Mutations in a nanobody against a DUF6984 protein

The target is a DUF6984 domain-containing protein from Thalassospira alkalitolerans.

Target sequence: MRQIKESEKRIIEALSKVANISIDIITGQKVWEINPEMGSIRSKSCRKEQPVKAISTCEYTDTDGTPVVVTLLLTEDGFFGELDFWKVTDEPIIGDHPSISSLKNFIKI

Starting nanobody (both chains are numbered sequentially): EVQLVESGGGVVQPGGSLRLSCVASRIPYILYYMAWYRQTPGNQRDWLATIDVGGGNVYADSVKGRFTVSRDNAKNTVYLQMNSLRPEDTALYYCRDFTGRYWGQGTLVTVSS

Predicted starting complex, target first:
Amino acid sequence: MRQIKESEKRIIEALSKVANISIDIITGQKVWEINPEMGSIRSKSCRKEQPVKAISTCEYTDTDGTPVVVTLLLTEDGFFGELDFWKVTDEPIIGDHPSISSLKNFIKI
Amino acid sequence: EVQLVESGGGVVQPGGSLRLSCVASRIPYILYYMAWYRQTPGNQRDWLATIDVGGGNVYADSVKGRFTVSRDNAKNTVYLQMNSLRPEDTALYYCRDFTGRYWGQGTLVTVSS
Repeated sequence: MRQIKESEKRIIEALSKVANISIDIITGQKVWEINPEMGSIRSKSCRKEQPVKAISTCEYTDTDGTPVVVTLLLTEDGFFGELDFWKVTDEPIIGDHPSISSLKNFIKI
Repeated sequence: EVQLVESGGGVVQPGGSLRLSCVASRIPYILYYMAWYRQTPGNQRDWLATIDVGGGNVYADSVKGRFTVSRDNAKNTVYLQMNSLRPEDTALYYCRDFTGRYWGQGTLVTVSS
């Protein structure tokens, strides 16, 4: 368990704007790394079995040219639940978190 | 609640073909990115192919050239066309959505004489 990274906060903010919502990420927000190969994270306060719902998604390109789908999921109460990264070949992600300018194909769910 | 339902599995001889379907319900955007996996007993699910909303696709090396993924957005359906089937393709085949939270129940493909 660790503090959320600034890169992760920026991605969450971008995805929340697509869904026309404002998510407060508290100072020192802690997260679980739930998929170290892809870098998916879950809020400390969102238990593993607590339901989350996808609200928006986007994608970027990993350093090997492969798409990565990024999904923001919220708890039923509208708090940050999970930020999911899925490289579409199911291989580990190679590069660092993307810049906001490299995110594309935003979809509100 | 989201449901994915695979179908089209069966018994086929080596060299034969099958077309699997994955029908989605109750999700407006389930077909954003969809993927096919397969699983043999005692093993983890193996990724086979992924298709995006626009029909772009990628394949695992083990099936490239033999399997083709496609989609029909009007029917909320993704397909896996399997050609030149081999005994090692015998498995339970699953589709999954882009979040990884929704998987079908699987459809069994058996390739044997």

Every structure and outcome here is a model's prediction about the interface, and none is a measurement.

1. The first variant is Ala35Gln, with the starting design as the reference. The binder's Ala35, in CDR1, rests against target Trp86. Predicted affinity falls sharply. The model finds no reliable way to dock the variant, perhaps because a long, polar side chain cannot fit where a methyl group meets the indole ring.

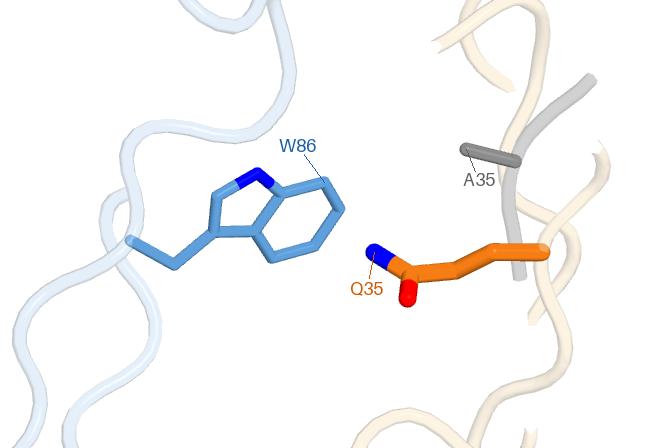
Ala35Gln beside Trp86, with the old side chain gray, the new one orange and target residues blue. The close-ups each come from a single predicted structure, whose polar contacts are dashed; the text follows the consensus of the predictions, so the two can differ.

2. This variant combines Ala35Asp, Thr50Tyr and Arg101Leu. Like Ala35, the binder's Thr50 (CDR2) contacts target Trp86; it also packs against Val88 and hydrogen-bonds to its backbone. Arg101 (CDR3) touches target Leu73, lies near Arg42 and forms a salt bridge with Glu82. The variant is far less likely to bind, by the model, and its placement is uncertain. A buried charge, crowding or the missing salt bridge could each contribute.

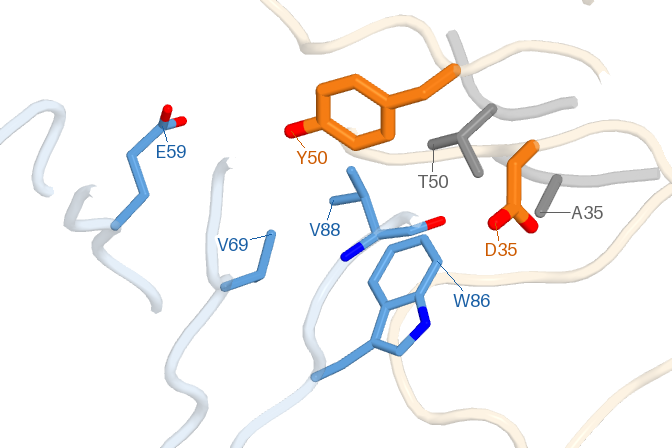
Thr50Tyr and Ala35Asp with target Glu59, Val69, Trp86 and Val88.

3. Tyr33Lys, Thr50His and Thr99Asp go in together. The binder's Tyr33 (CDR1) hydrogen-bonds to target Glu59 and packs on Val69, Trp86 and Val88, Thr50 holds Val88, and Thr99 (CDR3) only grazes Ala54, Thr71 and Asp84. The variant comes out far behind in the prediction. The binder shifts, with Lys33 and His50 both turning to Glu59 and Asp99 lying near the similarly charged Asp84. The new polar pairings apparently do not repay the lost packing on Trp86 and Val88.

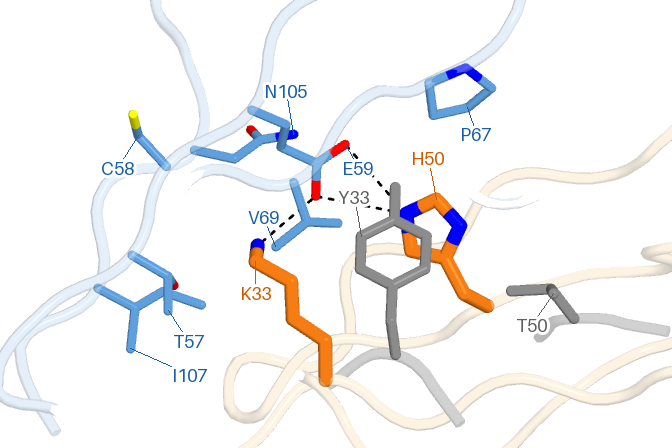
Tyr33Lys and Thr50His near target Glu59, Pro67 and Val69.

4. Tyr29Asp replaces a CDR1 ring that lies against target Ile109. The mutation is predicted to be very damaging. Asp29 finds no lasting partner, and the binder's Tyr32 loses its hold on target Thr57 and Glu59. A short carboxylate is probably a poor cover for an isoleucine.

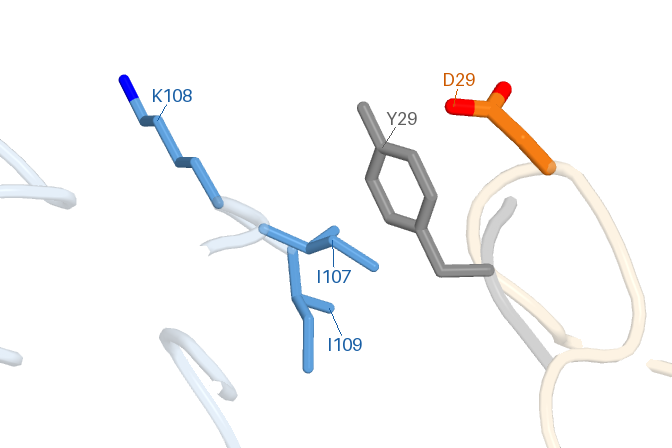
Tyr29Asp near target Ile107, Lys108 and Ile109.

5. Arg96Tyr, Phe98Leu and Arg101Ser all alter CDR3. Arg96 leans on target Trp86, Phe98 spans Thr57, Val69, Thr71, Trp86 and Ile109, and Arg101 pairs with Glu82. This variant is expected to be a much weaker binder. No dependable complex emerges. Losing a central aromatic ring and both positive charges may be too much, though their effects cannot be separated.

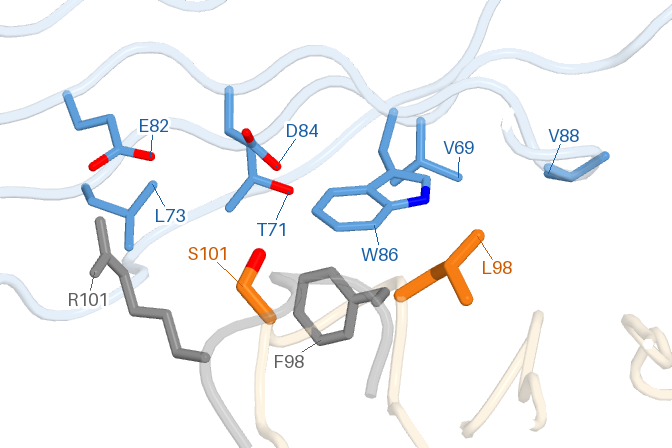
Phe98Leu and Arg101Ser with target Val69, Glu82, Asp84 and Trp86.

6. Tyr32Phe removes a hydroxyl from a CDR1 residue that hydrogen-bonds to target Glu59 and packs on Thr57, Val69 and Ile107. The change is predicted to be tolerated, with essentially no gain or loss. Phe32 keeps the packing without the hydrogen bond, suggesting that this bond adds little. The starting design remains the reference.

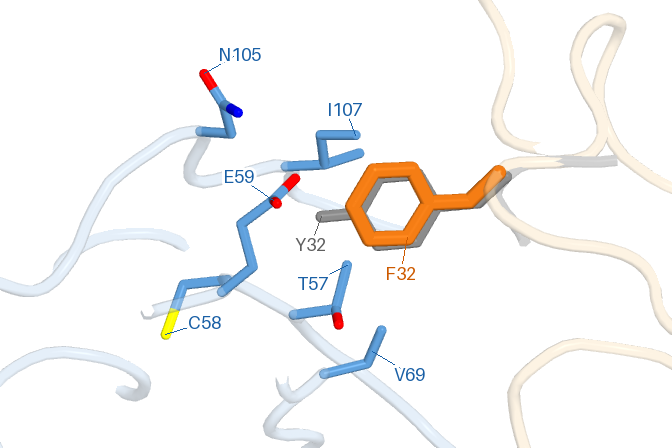
Tyr32Phe among target Thr57, Glu59, Val69 and Ile107.

7. Asp52Leu changes a CDR2 residue that has no stable contact with the target. Predicted affinity rises. Leu52 packs on target Pro67 and Val88, while the binder's Arg96 gains a salt bridge to Asp90 and its Tyr32 lets go of Thr57 and Glu59. The likely benefit is that an unpaired charge gives way to a side chain that covers a nonpolar patch. This variant becomes the reference.

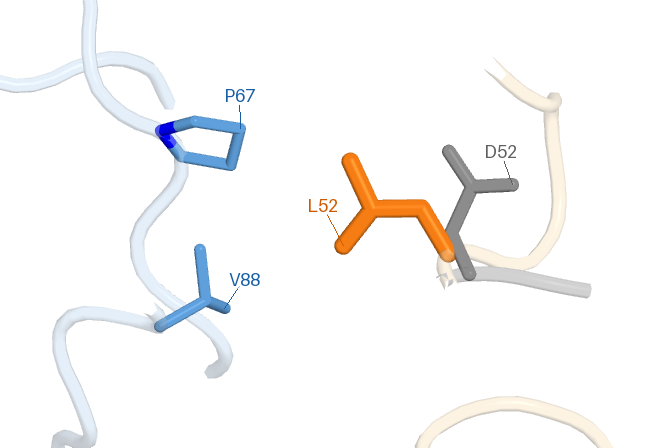
Asp52Leu with target Pro67 and Val88.

8. The next variant adds Ile30Gly and Tyr32Leu in CDR1 and Val53Pro in CDR2. Ile30 has no steady partner, while Tyr32 and Val53 both touch target Ile107. The combination comes out ahead in the prediction. Leu32 and Pro53 still touch Ile107, and Gly30 stays clear. Elsewhere, the binder's Thr99 reaches target Ile109 and Arg101 adds a salt bridge to Asp84, although Ala35 and Arg96 ease off Trp86 and Leu52 leaves Val88. Reshaped loops may seat the binder better, but no single mutation can be credited. All three join the reference.

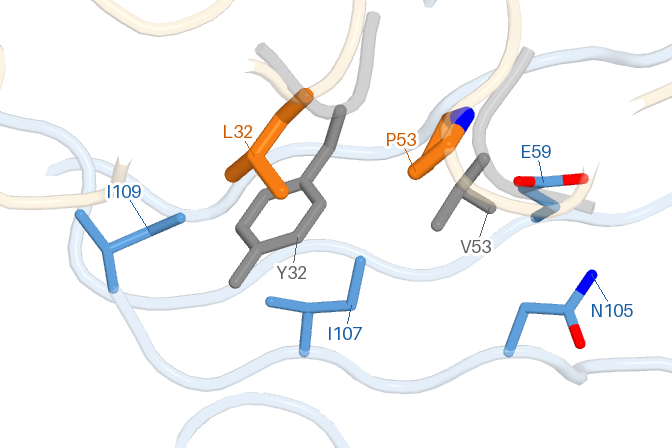
Tyr32Leu and Val53Pro near target Glu59, Ile107 and Ile109.

9. Leu32Arg, Thr50Ile and Leu52Ile alter the binder residues that contact target Ile107, Trp86 and Val88, and Pro67, respectively. By the model, binding becomes much less likely. Arg32 reaches the backbone of target Lys108 and Ile52 stays on Pro67, but the binder moves. Ile50 cannot make threonine's hydrogen bond to the Val88 backbone, and framework Trp47 loses its own bond there. Loosening this edge of the interface is one plausible cause.

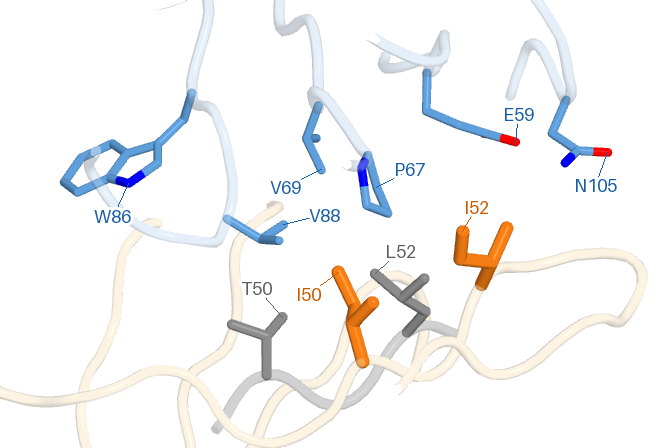
Thr50Ile and Leu52Ile with target Glu59, Pro67, Trp86 and Val88.

10. Tyr33Trp enlarges the binder ring that hydrogen-bonds to target Glu59 and packs on Val69. Predicted affinity drops steeply. Trp33 lies on Thr57 and Ile107 instead, and the binder's Tyr37 and Arg101 lose their links to target Asp90 and Asp84. The indole seems too large for the tyrosine's place, disturbing distant contacts as it moves aside.

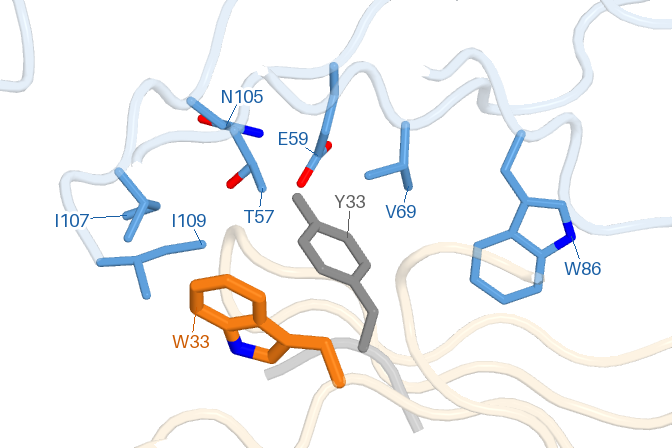
Tyr33Trp among target Thr57, Glu59, Val69 and Ile107.

11. Thr99Ile changes a CDR3 residue that now rests on target Ile109. The mutation is predicted to be advantageous. Ile99 keeps that contact, and a fully nonpolar side chain probably suits it better. The binder also resettles: Leu32 reaches Ile109, Pro53 meets Val69, and the Gly54 backbone hydrogen-bonds to Glu59 as Tyr33 releases it. Ile99 is carried into the reference.

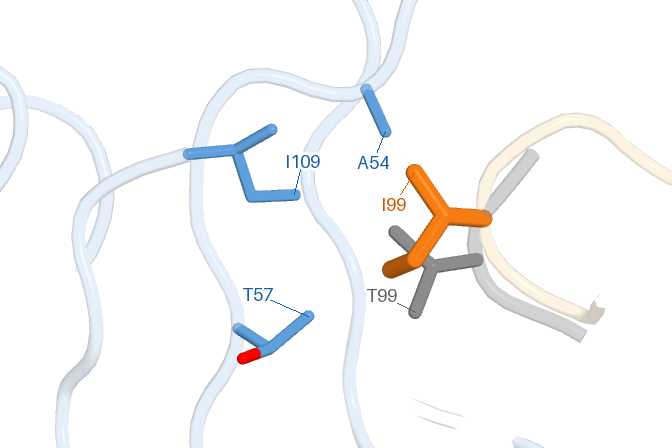
Thr99Ile beside target Ala54, Thr57 and Ile109.

12. Arg101Asn replaces the binder residue that bridges to target Glu82 and Asp84, close to Arg42. The variant falls far behind in the prediction. Asn101 holds nothing steadily, and the recently gained contacts of Leu32, Pro53 and Gly54 disappear. A long, positive side chain appears necessary to reach the acidic pair, outweighing any repulsion from Arg42.

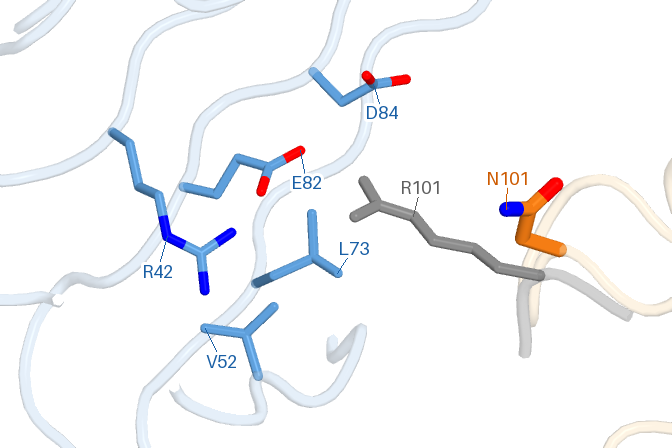
Arg101Asn with target Arg42, Glu82 and Asp84.

13. Tyr33His puts a smaller ring at a binder position whose remaining partner is target Val69. A weaker binder is expected. His33 keeps Val69 and restores a hydrogen bond to Glu59, but the contacts gained by Leu32, Pro53 and Gly54 are again lost. Bonding to Glu59 from this position does not seem to make up for the change in fit.

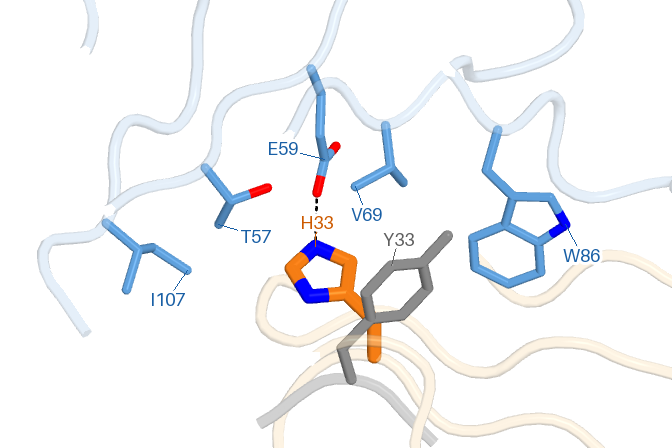
Tyr33His near target Glu59, Val69 and Trp86.

14. Tyr33Asn swaps the same ring on target Val69 for a short amide. Predicted affinity falls. Asn33 only brushes Val69, and the rest of the interface changes little. Taken with the tryptophan and histidine variants, this suggests that the site prefers a ring of tyrosine's size.

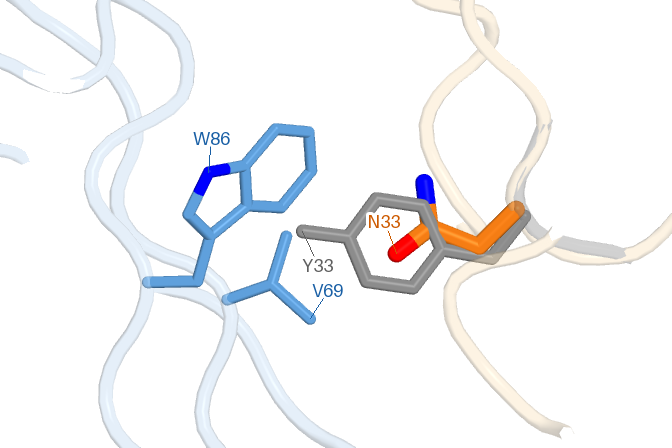
Tyr33Asn with target Val69 and Trp86.

15. Leu52Pro changes the CDR2 residue covering target Pro67. The model rates this variant much less likely to bind. Pro52 makes no lasting contact, and its neighbors Pro53 and Gly54 lose target Val69 and Glu59. Proline probably lacks leucine's reach, and two in succession may bend the loop out of place.

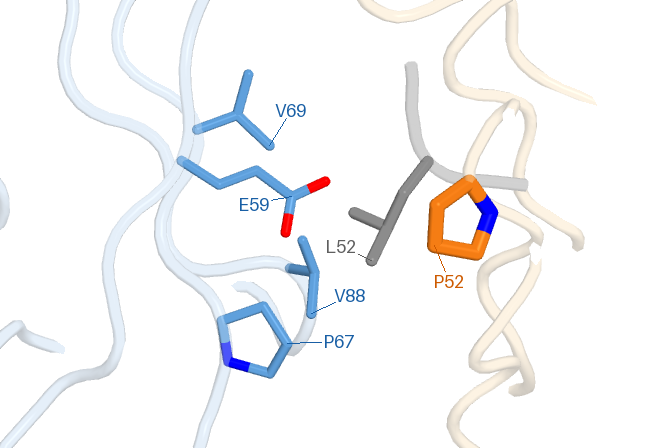
Leu52Pro near target Glu59, Pro67, Val69 and Val88.

16. Phe98Trp enlarges the CDR3 ring that packs against target Trp86. It comes out behind the reference in the prediction. Trp98 retains the contact but gains no partner, while Leu32, Pro53 and Gly54 lose their newer ones. The extra bulk may nudge the binder out of its closer fit.

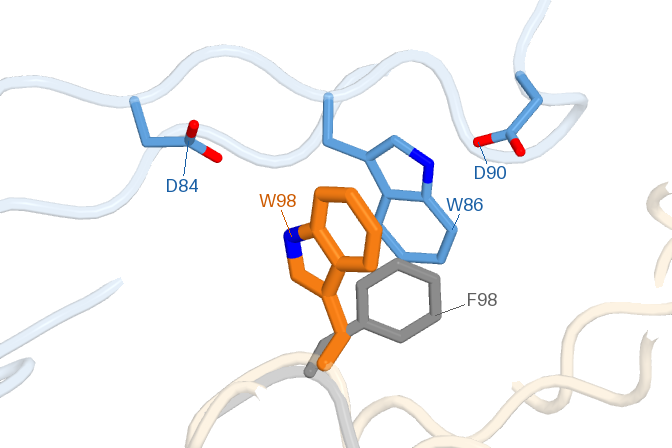
Phe98Trp with target Asp84, Trp86 and Asp90.

17. Thr50Ser, Arg96Gln and Arg101Leu are combined. In the reference, Thr50 only skims target Val88, Arg96 lightly touches Trp86 and Asp90, and Arg101 bridges to Glu82 and Asp84. The set is predicted to be strongly damaging. Ser50 hydrogen-bonds to the Val88 backbone, but Gln96 has no stable partner and Leu101 merely grazes Glu82. Given the result for Arg101Asn alone, the lost salt bridges could account for much of the decline.

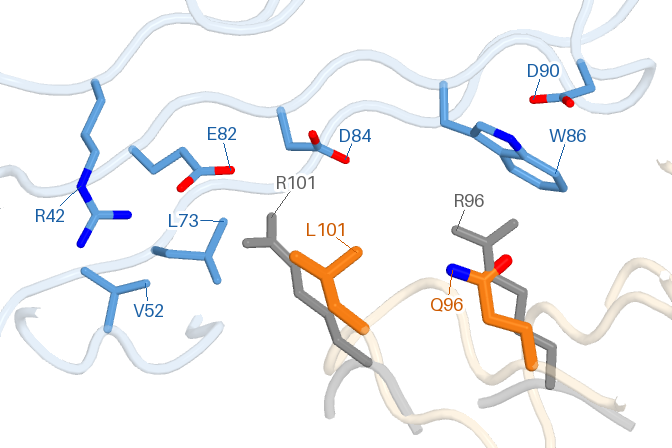
Arg101Leu and Arg96Gln with target Glu82, Asp84, Trp86 and Asp90.

The best design is variant 11, which carries Ile30Gly, Tyr32Leu, Asp52Leu, Val53Pro and Thr99Ile. It is expected to be a much stronger binder than the starting nanobody, and its interface is modelled with confidence.

Final sequence: EVQLVESGGGVVQPGGSLRLSCVASRIPYGLLYMAWYRQTPGNQRDWLATILPGGGNVYADSVKGRFTVSRDNAKNTVYLQMNSLRPEDTALYYCRDFIGRYWGQGTLVTVSS

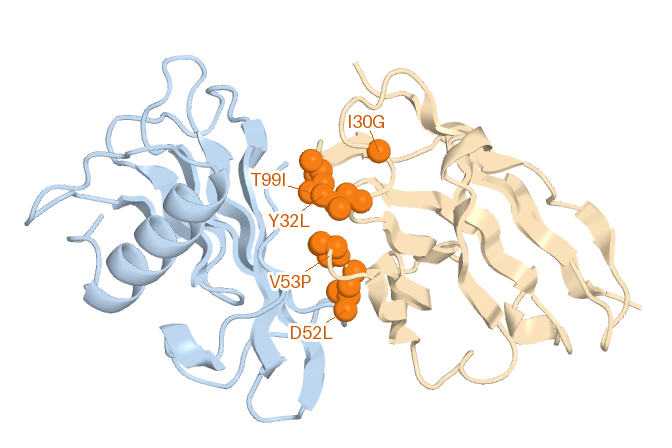
The final complex, with the target pale blue, the binder pale orange and side chains that differ from the start as orange spheres.

The predictions favor a binder that covers this target's nonpolar surface with closely fitted side chains. That means leucine at binder position 52 on target Pro67, Tyr33 and Pro53 on Val69, and Phe98 on Trp86. Target Ile109 is best covered by Tyr29, Leu32 and an isoleucine at 99, with Leu32 also touching Ile107.

Among polar contacts, the clearest predicted need is a long, positive side chain at binder position 101, facing target Glu82 and Asp84. The best design also keeps framework Tyr37 bonded to target Asp90 and Trp47 to the Val88 backbone, though neither is mutated here. Target Glu59 can be met by the Gly54 backbone, and side-chain bonds to it from positions 32 and 33 appear dispensable.

The predictions disfavor aspartate at binder positions 29 and 52, proline at 52, a neutral residue at 101, tryptophan at 33 or 98, and smaller polar residues at 33. Position 35 is probably best left small and nonpolar.